The target is the RCK N-terminal domain-containing protein, or possibly one domain of it. RCK domains are best known as regulatory modules of potassium channels and transporters.

Target sequence: MIAIFTVGADEIRIKQMEKIAEAWGFAGKYMDSKILLNDAKKKRFNSVLVMDQEALDDNAKMELKNLGIEIIDFRNKKVLEKKIL

The binder is a nanobody, numbered sequentially along the chain shown.

Starting binder sequence: QVQLQESGGGLVQAGESLRLSCAASGGTISSYGMGWFRQAPGKEREFVASISWSGDSTYAMDFVKGRFTISRDNSKNTLYLQMNSLKPEDTAVYYCAAGDFLGVPVPRSLYDYWGQGTQVTVSS

This is the structural model for those sequences.
Amino acid sequence: MIAIFTVGADEIRIKQMEKIAEAWGFAGKYMDSKILLNDAKKKRFNSVLVMDQEALDDNAKMELKNLGIEIIDFRNKKVLEKKIL
Amino acid sequence: QVQLQESGGGLVQAGESLRLSCAASGGTISSYGMGWFRQAPGKEREFVASISWSGDSTYAMDFVKGRFTISRDNSKNTLYLQMNSLKPEDTAVYYCAAGDFLGVPVPRSLYDYWGQGTQVTVSS
């Protein structure tokens, strides 16, 4: 399942991220890295869709990687192809 | 362990409104993501809408967008679903649910606590 992190995304991009997540197994929606990390530690999802890698600070990226959570960039064509099933 | 109880269901005419409530007891909802589901006869329970712990973020399915509004009042330990422009296809048992996470939960598997449901019937 995949969470979305909406920092740096406008309303149109958020809707697109929601649609991608719906195709992959939409786990949750976040706009604060501390809230995202709190729920990530409960292992309710294994991937996070971000607007770009810079939407997350370096500590958040490190903690997600240490939890085994894949960070997926919204602009990556492979992500879009994979989520359309 | 939080316990959930829905209310506000009933029989209404198409085009009318209802407001569902979900009162929590045995614990506070202030640290939970919350959601509404519905189940029509002979169908699987389906996701309707969900809301983050603070209420600052929401998500709803396209079939209810613009008609239903999820909200919460943590000081009253209560979740709401405002249902406008009701249609016969909205007829179902409506369930509230809570998950042990802070974000906007979507899949049924993320919800740990469930109400018993309230019947909504919309006649044409």

Every structure described here was modelled, and the direction of each change in binding was computed too, with no measurement to confirm it.

The site on the target combines one face of two helices (Glu18, Lys19 and Glu22 on the first; Ile35, Asn38, Asp39 and Lys42 on the second) with the strand Gly28 to Tyr30 and nearby loops, including Phe26, Ala27, Met31, Lys43 and Arg44. It is a mixed surface, greasy in patches and charged around them. The nanobody met it mainly with CDR3. Its Leu102 lay against the target's Ile35 and Asn38, its Val104 paired backbone to backbone with Lys29, and its Asp100 formed a salt bridge with Lys42. From CDR2, Tyr59 reached Glu18, Glu22 and Phe26.

The first candidate carried p.Pro107Asn, in CDR3. Pro107 had rested on the target's Met1 and Ala27. Modeling suggested that, upon p.Pro107Asn, the binder gained affinity for the target. Asn107 kept Met1 and added a backbone-to-backbone hydrogen bond with Phe26, which may account for the gain. The mutation entered the working design.

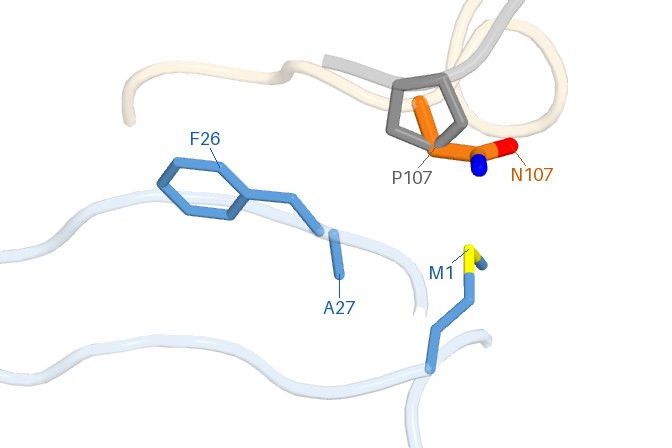
Close-up of p.Pro107Asn, with the old side chain gray, the new one orange and the target's Met1, Phe26 and Ala27 blue. Only one of the repeated predictions is pictured each time, with dashes for its possible hydrogen bonds; the discussion ignores those that don't recur across predictions.

Next came p.Leu102Asp. Leu102 packed against the target's Ile35 and Asn38, and its backbone hydrogen-bonded to Asp39. The mutation was predicted to leave a much weaker binder, and it was dropped. The model reached no dependable arrangement, so new contacts could not be read. Probably a charged side chain suited the greasy Ile35 poorly, with the target's own acid, Asp39, close by.

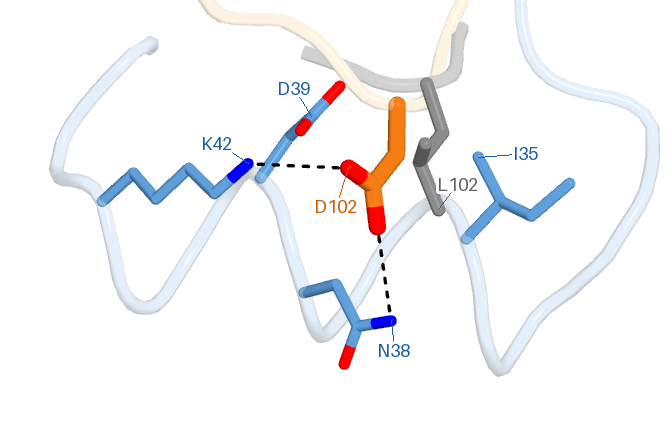
Close-up of p.Leu102Asp with the target's Ile35, Asn38, Asp39 and Lys42.

The following candidate tested p.Leu110Phe. Leu110 sat late in CDR3 against the target's Ala27 and Arg44. The likely effect of p.Leu110Phe, as computed, was that binding got weaker, and Leu110 stayed. Phe110 covered Arg44 and Phe45 but left Ala27. Elsewhere, the backbone hydrogen bonds from Thr58 to Lys29 and from Asp100 to Lys42 disappeared, as did Phe101's packing on Lys42. The larger ring perhaps shifted the loop at the expense of those contacts.

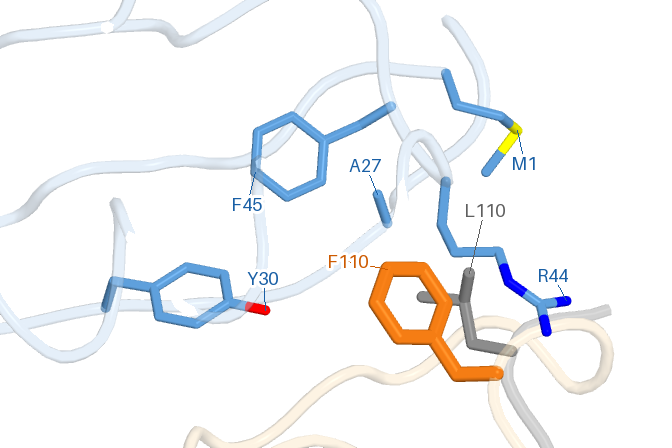
Close-up of p.Leu110Phe with the target's Met1, Ala27, Tyr30, Arg44 and Phe45.

p.Pro105Thr changed a CDR3 residue that only grazed the target's Ala27. Within the binder, this change was predicted to decrease affinity for the target greatly, and the working design kept Pro105. No reliable pose emerged for Thr105, and the slight contact made by the proline does not explain so large a loss.

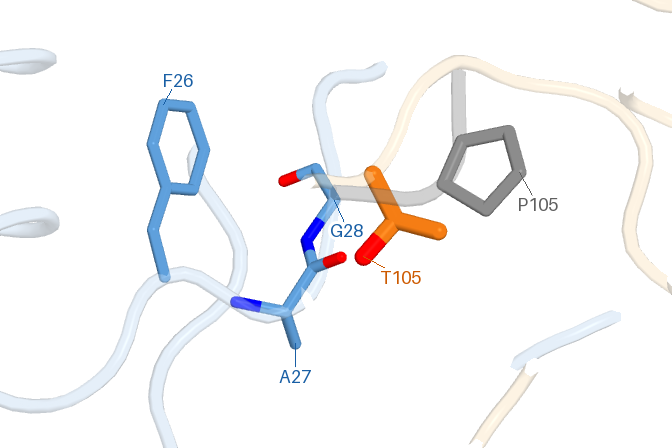
Close-up of p.Pro105Thr, laid onto the earlier design's pose, with the target's Phe26, Ala27 and Gly28.

Position 107 was then revisited with p.Asn107Tyr. Asn107 touched the target's Met1 and shared a backbone-to-backbone hydrogen bond with Phe26. With p.Asn107Tyr, the binder appeared, in the prediction, to bind the target far less tightly, so Asn107 remained. The placement of Tyr107 was too uncertain to interpret; its bulk may simply have been too much for a spot that had held smaller side chains.

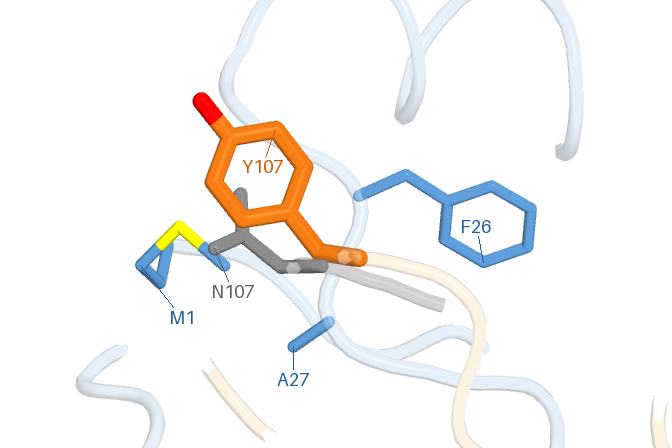
Close-up of p.Asn107Tyr with the target's Met1, Phe26 and Ala27.

In the next candidate, p.Val106Trp replaced a compact side chain that packed on the target's Phe26, while the residue's backbone paired with that of Ala27. Summary for p.Val106Trp: a setback, and a large one by prediction. Val106 was retained. Trp106 gave no trustworthy pose; the likely problem was size, since tryptophan needs far more room than valine.

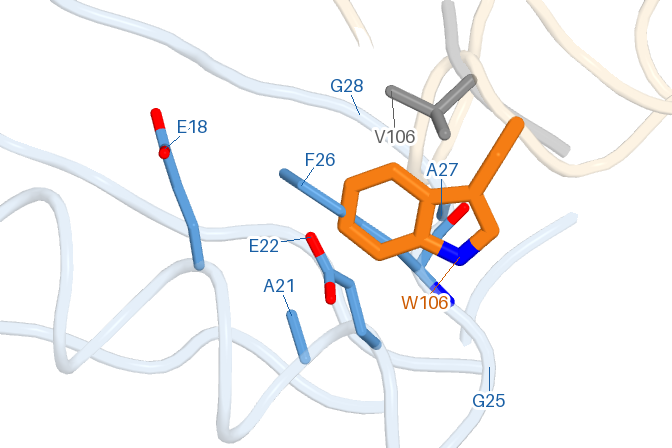
Close-up of p.Val106Trp, laid onto the earlier design's pose, with the target's Glu18, Ala21, Glu22, Gly25, Phe26, Ala27 and Gly28.

A combined candidate carried p.Ser54Asn + p.Pro105Gly + p.Asn107Arg + p.Ser109Glu. Ser54 had no steady contact and Pro105 grazed Ala27; Asn107 held Met1 and Phe26, and Ser109's backbone hydrogen-bonded to the target's Arg44. Modeling suggested that, upon these mutations, the binder lost affinity for the target, and none was kept. Arg107 lay on Met1 and Ala27 but lost the backbone bond to Phe26, and Glu109 made no steady contact. Asp100's backbone bond moved from Lys42 to Arg44, while Phe101 lost its packing on Asp39 and Lys42. Those losses may have outweighed the gains, but the share of each mutation is unknown.

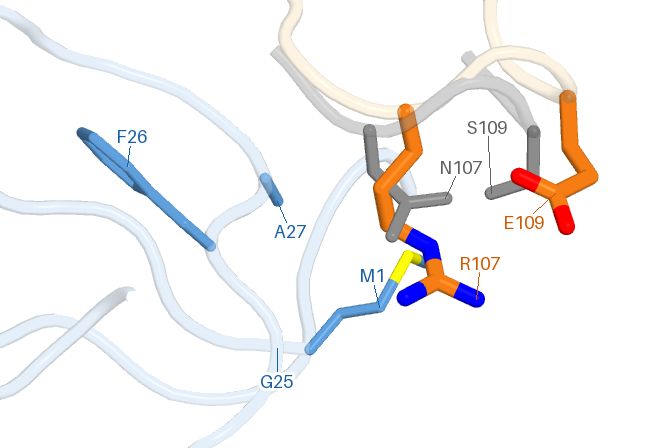
Close-up of p.Asn107Arg and p.Ser109Glu with the target's Met1, Gly25, Phe26 and Ala27.

Another set followed: p.Ile29Leu + p.Ser52Asn + p.Leu102Asp + p.Pro105Phe. Ile29 and Ser52 had no steady contact, Pro105 only brushed Ala27, and Leu102 held Ile35, Asn38 and Asp39. This combination was predicted to leave a far weaker binder, and the working design was unchanged. No new contacts could be assigned with confidence. p.Leu102Asp alone had already been predicted to be very damaging, so it probably contributed here; the other three cannot be judged separately.

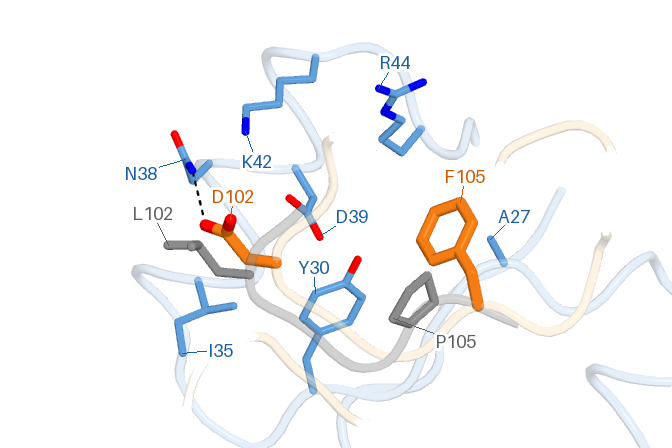
Close-up of p.Leu102Asp and p.Pro105Phe with the target's Ala27, Tyr30, Ile35, Asn38, Asp39, Lys42 and Arg44.

p.Ser57Gly turned to CDR2, where Ser57 lightly touched the target's Lys29 and Met31. The likely effect of p.Ser57Gly was that binding got much stronger, according to the prediction, and Gly57 joined Asn107 in the working design. Gly57 made only a faint contact with Met31. Nothing in these contacts explains the size of the gain.

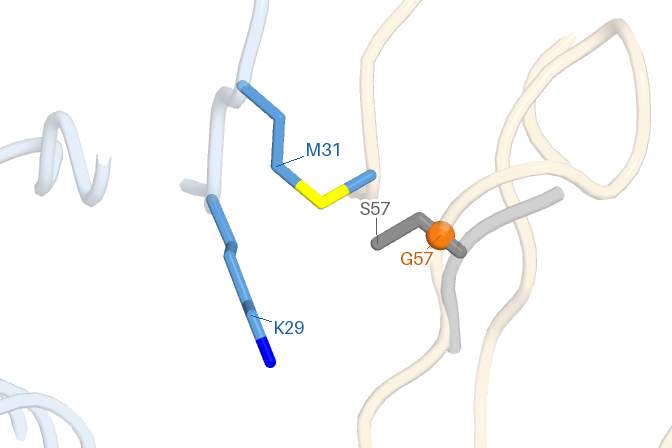
Close-up of p.Ser57Gly with the target's Lys29 and Met31.

The next candidate joined p.Phe101Gly + p.Leu102Arg + p.Asn107Asp + p.Leu110Ala. Phe101 packed on the target's Asp39, Lys42 and Arg44; Leu102 on Ile35 and Asn38; Asn107 on Met1; and Leu110 on Ala27 and Arg44. Within the binder, these changes were predicted to decrease affinity for the target, and all were dropped. Arg102 kept Ile35 but lost Asn38, while Gly101 and Ala110 barely reached their old partners. Asp100 gained a salt bridge with Arg44, but Ser109's backbone bond to Arg44 was lost. Reduced packing is a plausible reason for the set as a whole.

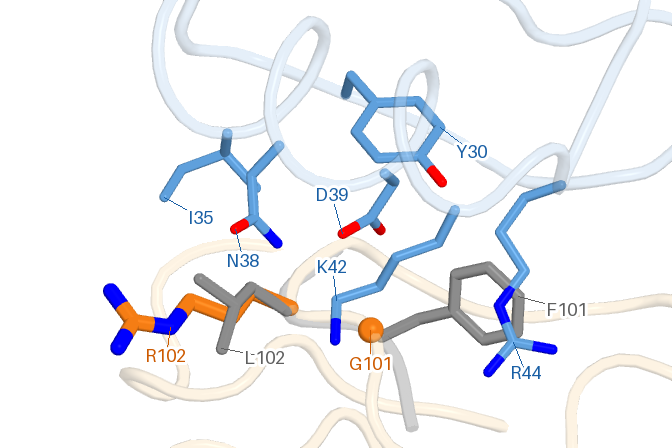
Close-up of p.Leu102Arg and p.Phe101Gly with the target's Tyr30, Ile35, Asn38, Asp39, Lys42 and Arg44.

Then came p.Asp56Ser + p.Thr58Phe + p.Phe101Trp + p.Val106Ala. Asp56 brushed the target's Met31, Thr58's backbone hydrogen-bonded to Lys29, Phe101 covered Asp39, Lys42 and Arg44, and Val106 packed on Phe26. With this set, the binder appeared, as modelled, to bind the target far less tightly, and the working design stood. The pose was too unsure to show what replaced those contacts, and no single mutation can be blamed.

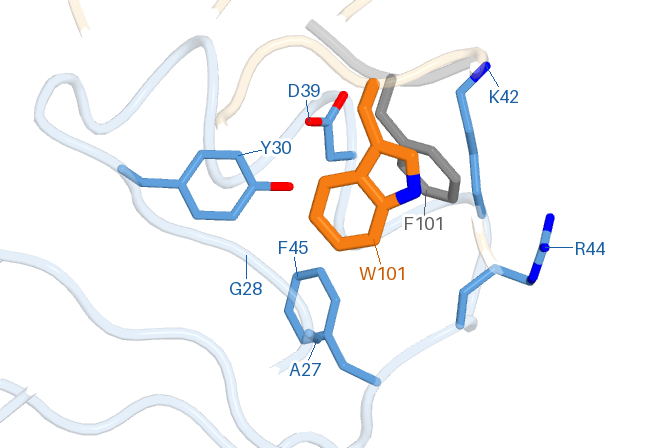
Close-up of p.Phe101Trp, laid onto the earlier design's pose, with the target's Ala27, Gly28, Tyr30, Asp39, Lys42, Arg44 and Phe45.

p.Asp100Ala + p.Phe101Ile + p.Val106Gly + p.Leu110Ser altered four CDR3 contacts together: Asp100's salt bridge with the target's Lys42, Phe101's packing on Asp39, Lys42 and Arg44, Val106's on Phe26, and Leu110's on Ala27 and Arg44. Summary for the set: a setback, predicted to be large, with nothing carried forward. No confident arrangement was found. Alanine cannot replace aspartate's charge, and the glycine and serine offer less greasy surface, which together may explain the loss.

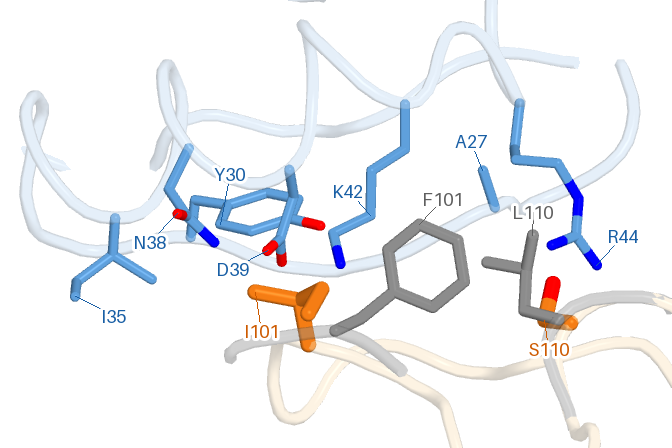
Close-up of p.Phe101Ile and p.Leu110Ser, laid onto the earlier design's pose, with the target's Ala27, Tyr30, Ile35, Asn38, Asp39, Lys42 and Arg44.

p.Leu110Phe returned, now alongside Gly57. Leu110 still packed on the target's Ala27 and Arg44. Modeling suggested that, upon p.Leu110Phe, the binder lost much of its affinity for the target, and leucine was kept again. Phe110 retained both neighbors and added Met1, so the contacts do not explain the result.

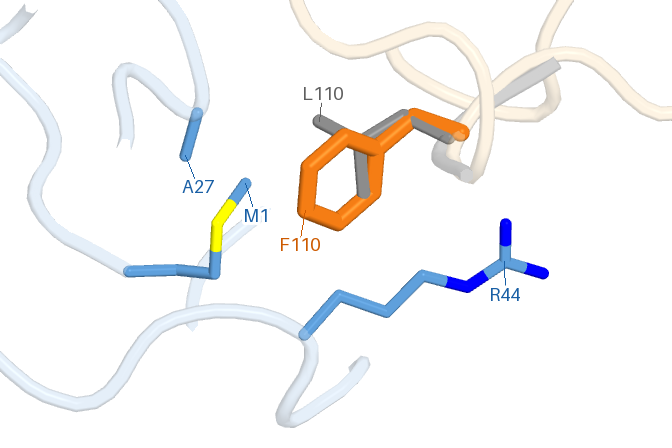
Close-up of p.Leu110Phe with the target's Met1, Ala27 and Arg44.

p.Pro105Leu was tried alone at a residue that grazed the target's Ala27 and Gly28. It was predicted to leave a far weaker binder, and Pro105 stayed. Leu105 did pack on Tyr30 and Arg44, but Thr58's backbone bond to Lys29, Tyr59's hydrogen bond to Glu22 and Asp62's salt bridge with Lys19 were all lost. Those lost polar contacts probably cost more than the new packing returned.

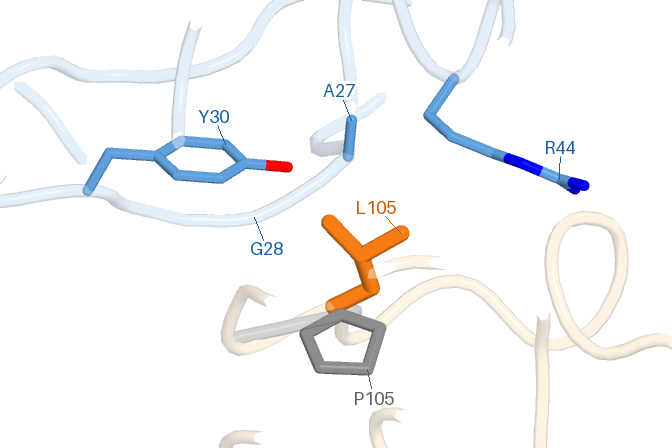
Close-up of p.Pro105Leu with the target's Ala27, Gly28, Tyr30 and Arg44.

The next candidate combined p.Trp53Val + p.Gly57Asn + p.Pro105Leu + p.Leu110Phe. Trp53 barely met the target's Ile35, Gly57 barely met Met31, Pro105 grazed Ala27 and Gly28, and Leu110 packed on Ala27 and Arg44. The likely effect of the combination was that binding got stronger, by prediction, and all four mutations entered the working design. Asn57's side chain hydrogen-bonded to the backbone of Lys29 and packed on Lys29 and Met31, while Leu105 and Phe110 both lay on Arg44. Phe101 lost its packing on Asp39 and Lys42, and Asp62 came near the like-charged Glu22. The new CDR2 contacts may have helped, though the gain belongs to the set.

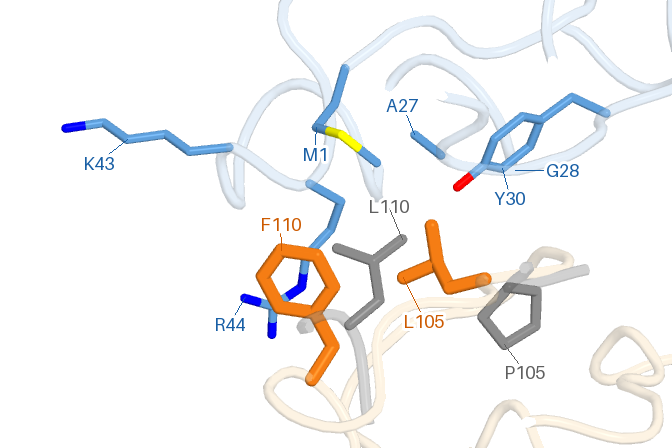
Close-up of p.Leu110Phe and p.Pro105Leu with the target's Met1, Ala27, Gly28, Tyr30, Lys43 and Arg44.

p.Asn57Ser + p.Leu102Pro + p.Leu105Phe + p.Phe110Leu came next. Asn57 held the target's Lys29 and Met31, Leu102 held Ile35, Asn38 and Asp39, and both Leu105 and Phe110 packed on Arg44. Within the binder, these changes were predicted to decrease affinity for the target sharply, and all four were rejected. No dependable pose resulted. Proline's rigidity at 102 may have disturbed the loop, but the set does not isolate it.

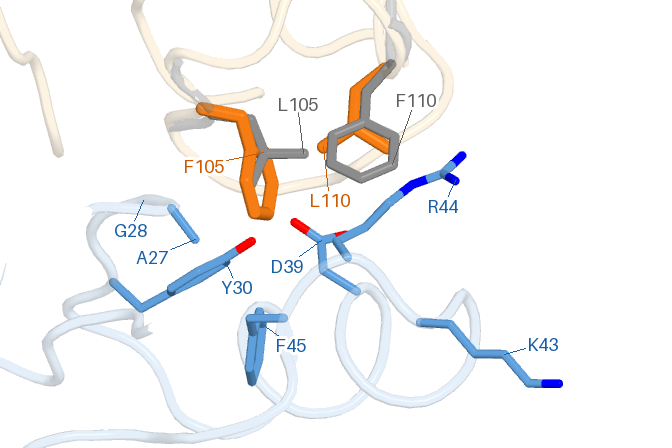
Close-up of p.Leu105Phe and p.Phe110Leu, laid onto the earlier design's pose, with the target's Ala27, Gly28, Tyr30, Asp39, Lys43, Arg44 and Phe45.

That was the last candidate. The best design overall was therefore the one with Val53, Asn57, Leu105, Asn107 and Phe110, predicted to bind far more strongly than the start.

Final binder sequence: QVQLQESGGGLVQAGESLRLSCAASGGTISSYGMGWFRQAPGKEREFVASISVSGDNTYAMDFVKGRFTISRDNSKNTLYLQMNSLKPEDTAVYYCAAGDFLGVLVNRSFYDYWGQGTQVTVSS

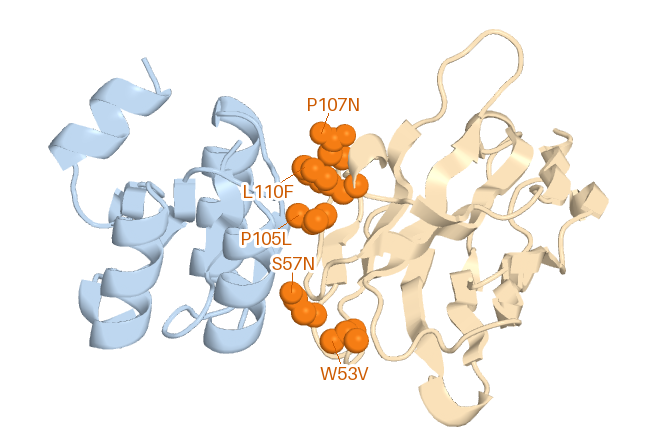
The whole final complex, with the target pale blue, the binder pale orange and the side chains that differ from the start as orange spheres.

For this target, the predictions favor a binder that keeps leucine at 102, against the target's Ile35 and Asn38. Aspartate there was strongly disfavored, and arginine and proline appeared only in losing sets. Position 106 favors valine beside Phe26: tryptophan looked far too large, while alanine and glycine fared badly only in company. At 107, asparagine was preferred to proline and tyrosine was strongly disfavored.

An acid at 100 suits the basic Lys42 and Arg44, though its removal was tested only within a set. Tyr59, against Glu18, Glu22 and Phe26, and Val104, paired with Lys29, anchor the final model but were never varied. At 57, glycine was much preferred to serine, and asparagine was accepted as part of a set, where it gripped Lys29.

Positions 105 and 110 need the most caution. Leu105 and Phe110 each looked harmful alone, yet were accepted together with Val53 and Asn57. They are best treated as a package, with greasy side chains over Arg44, rather than as separate improvements.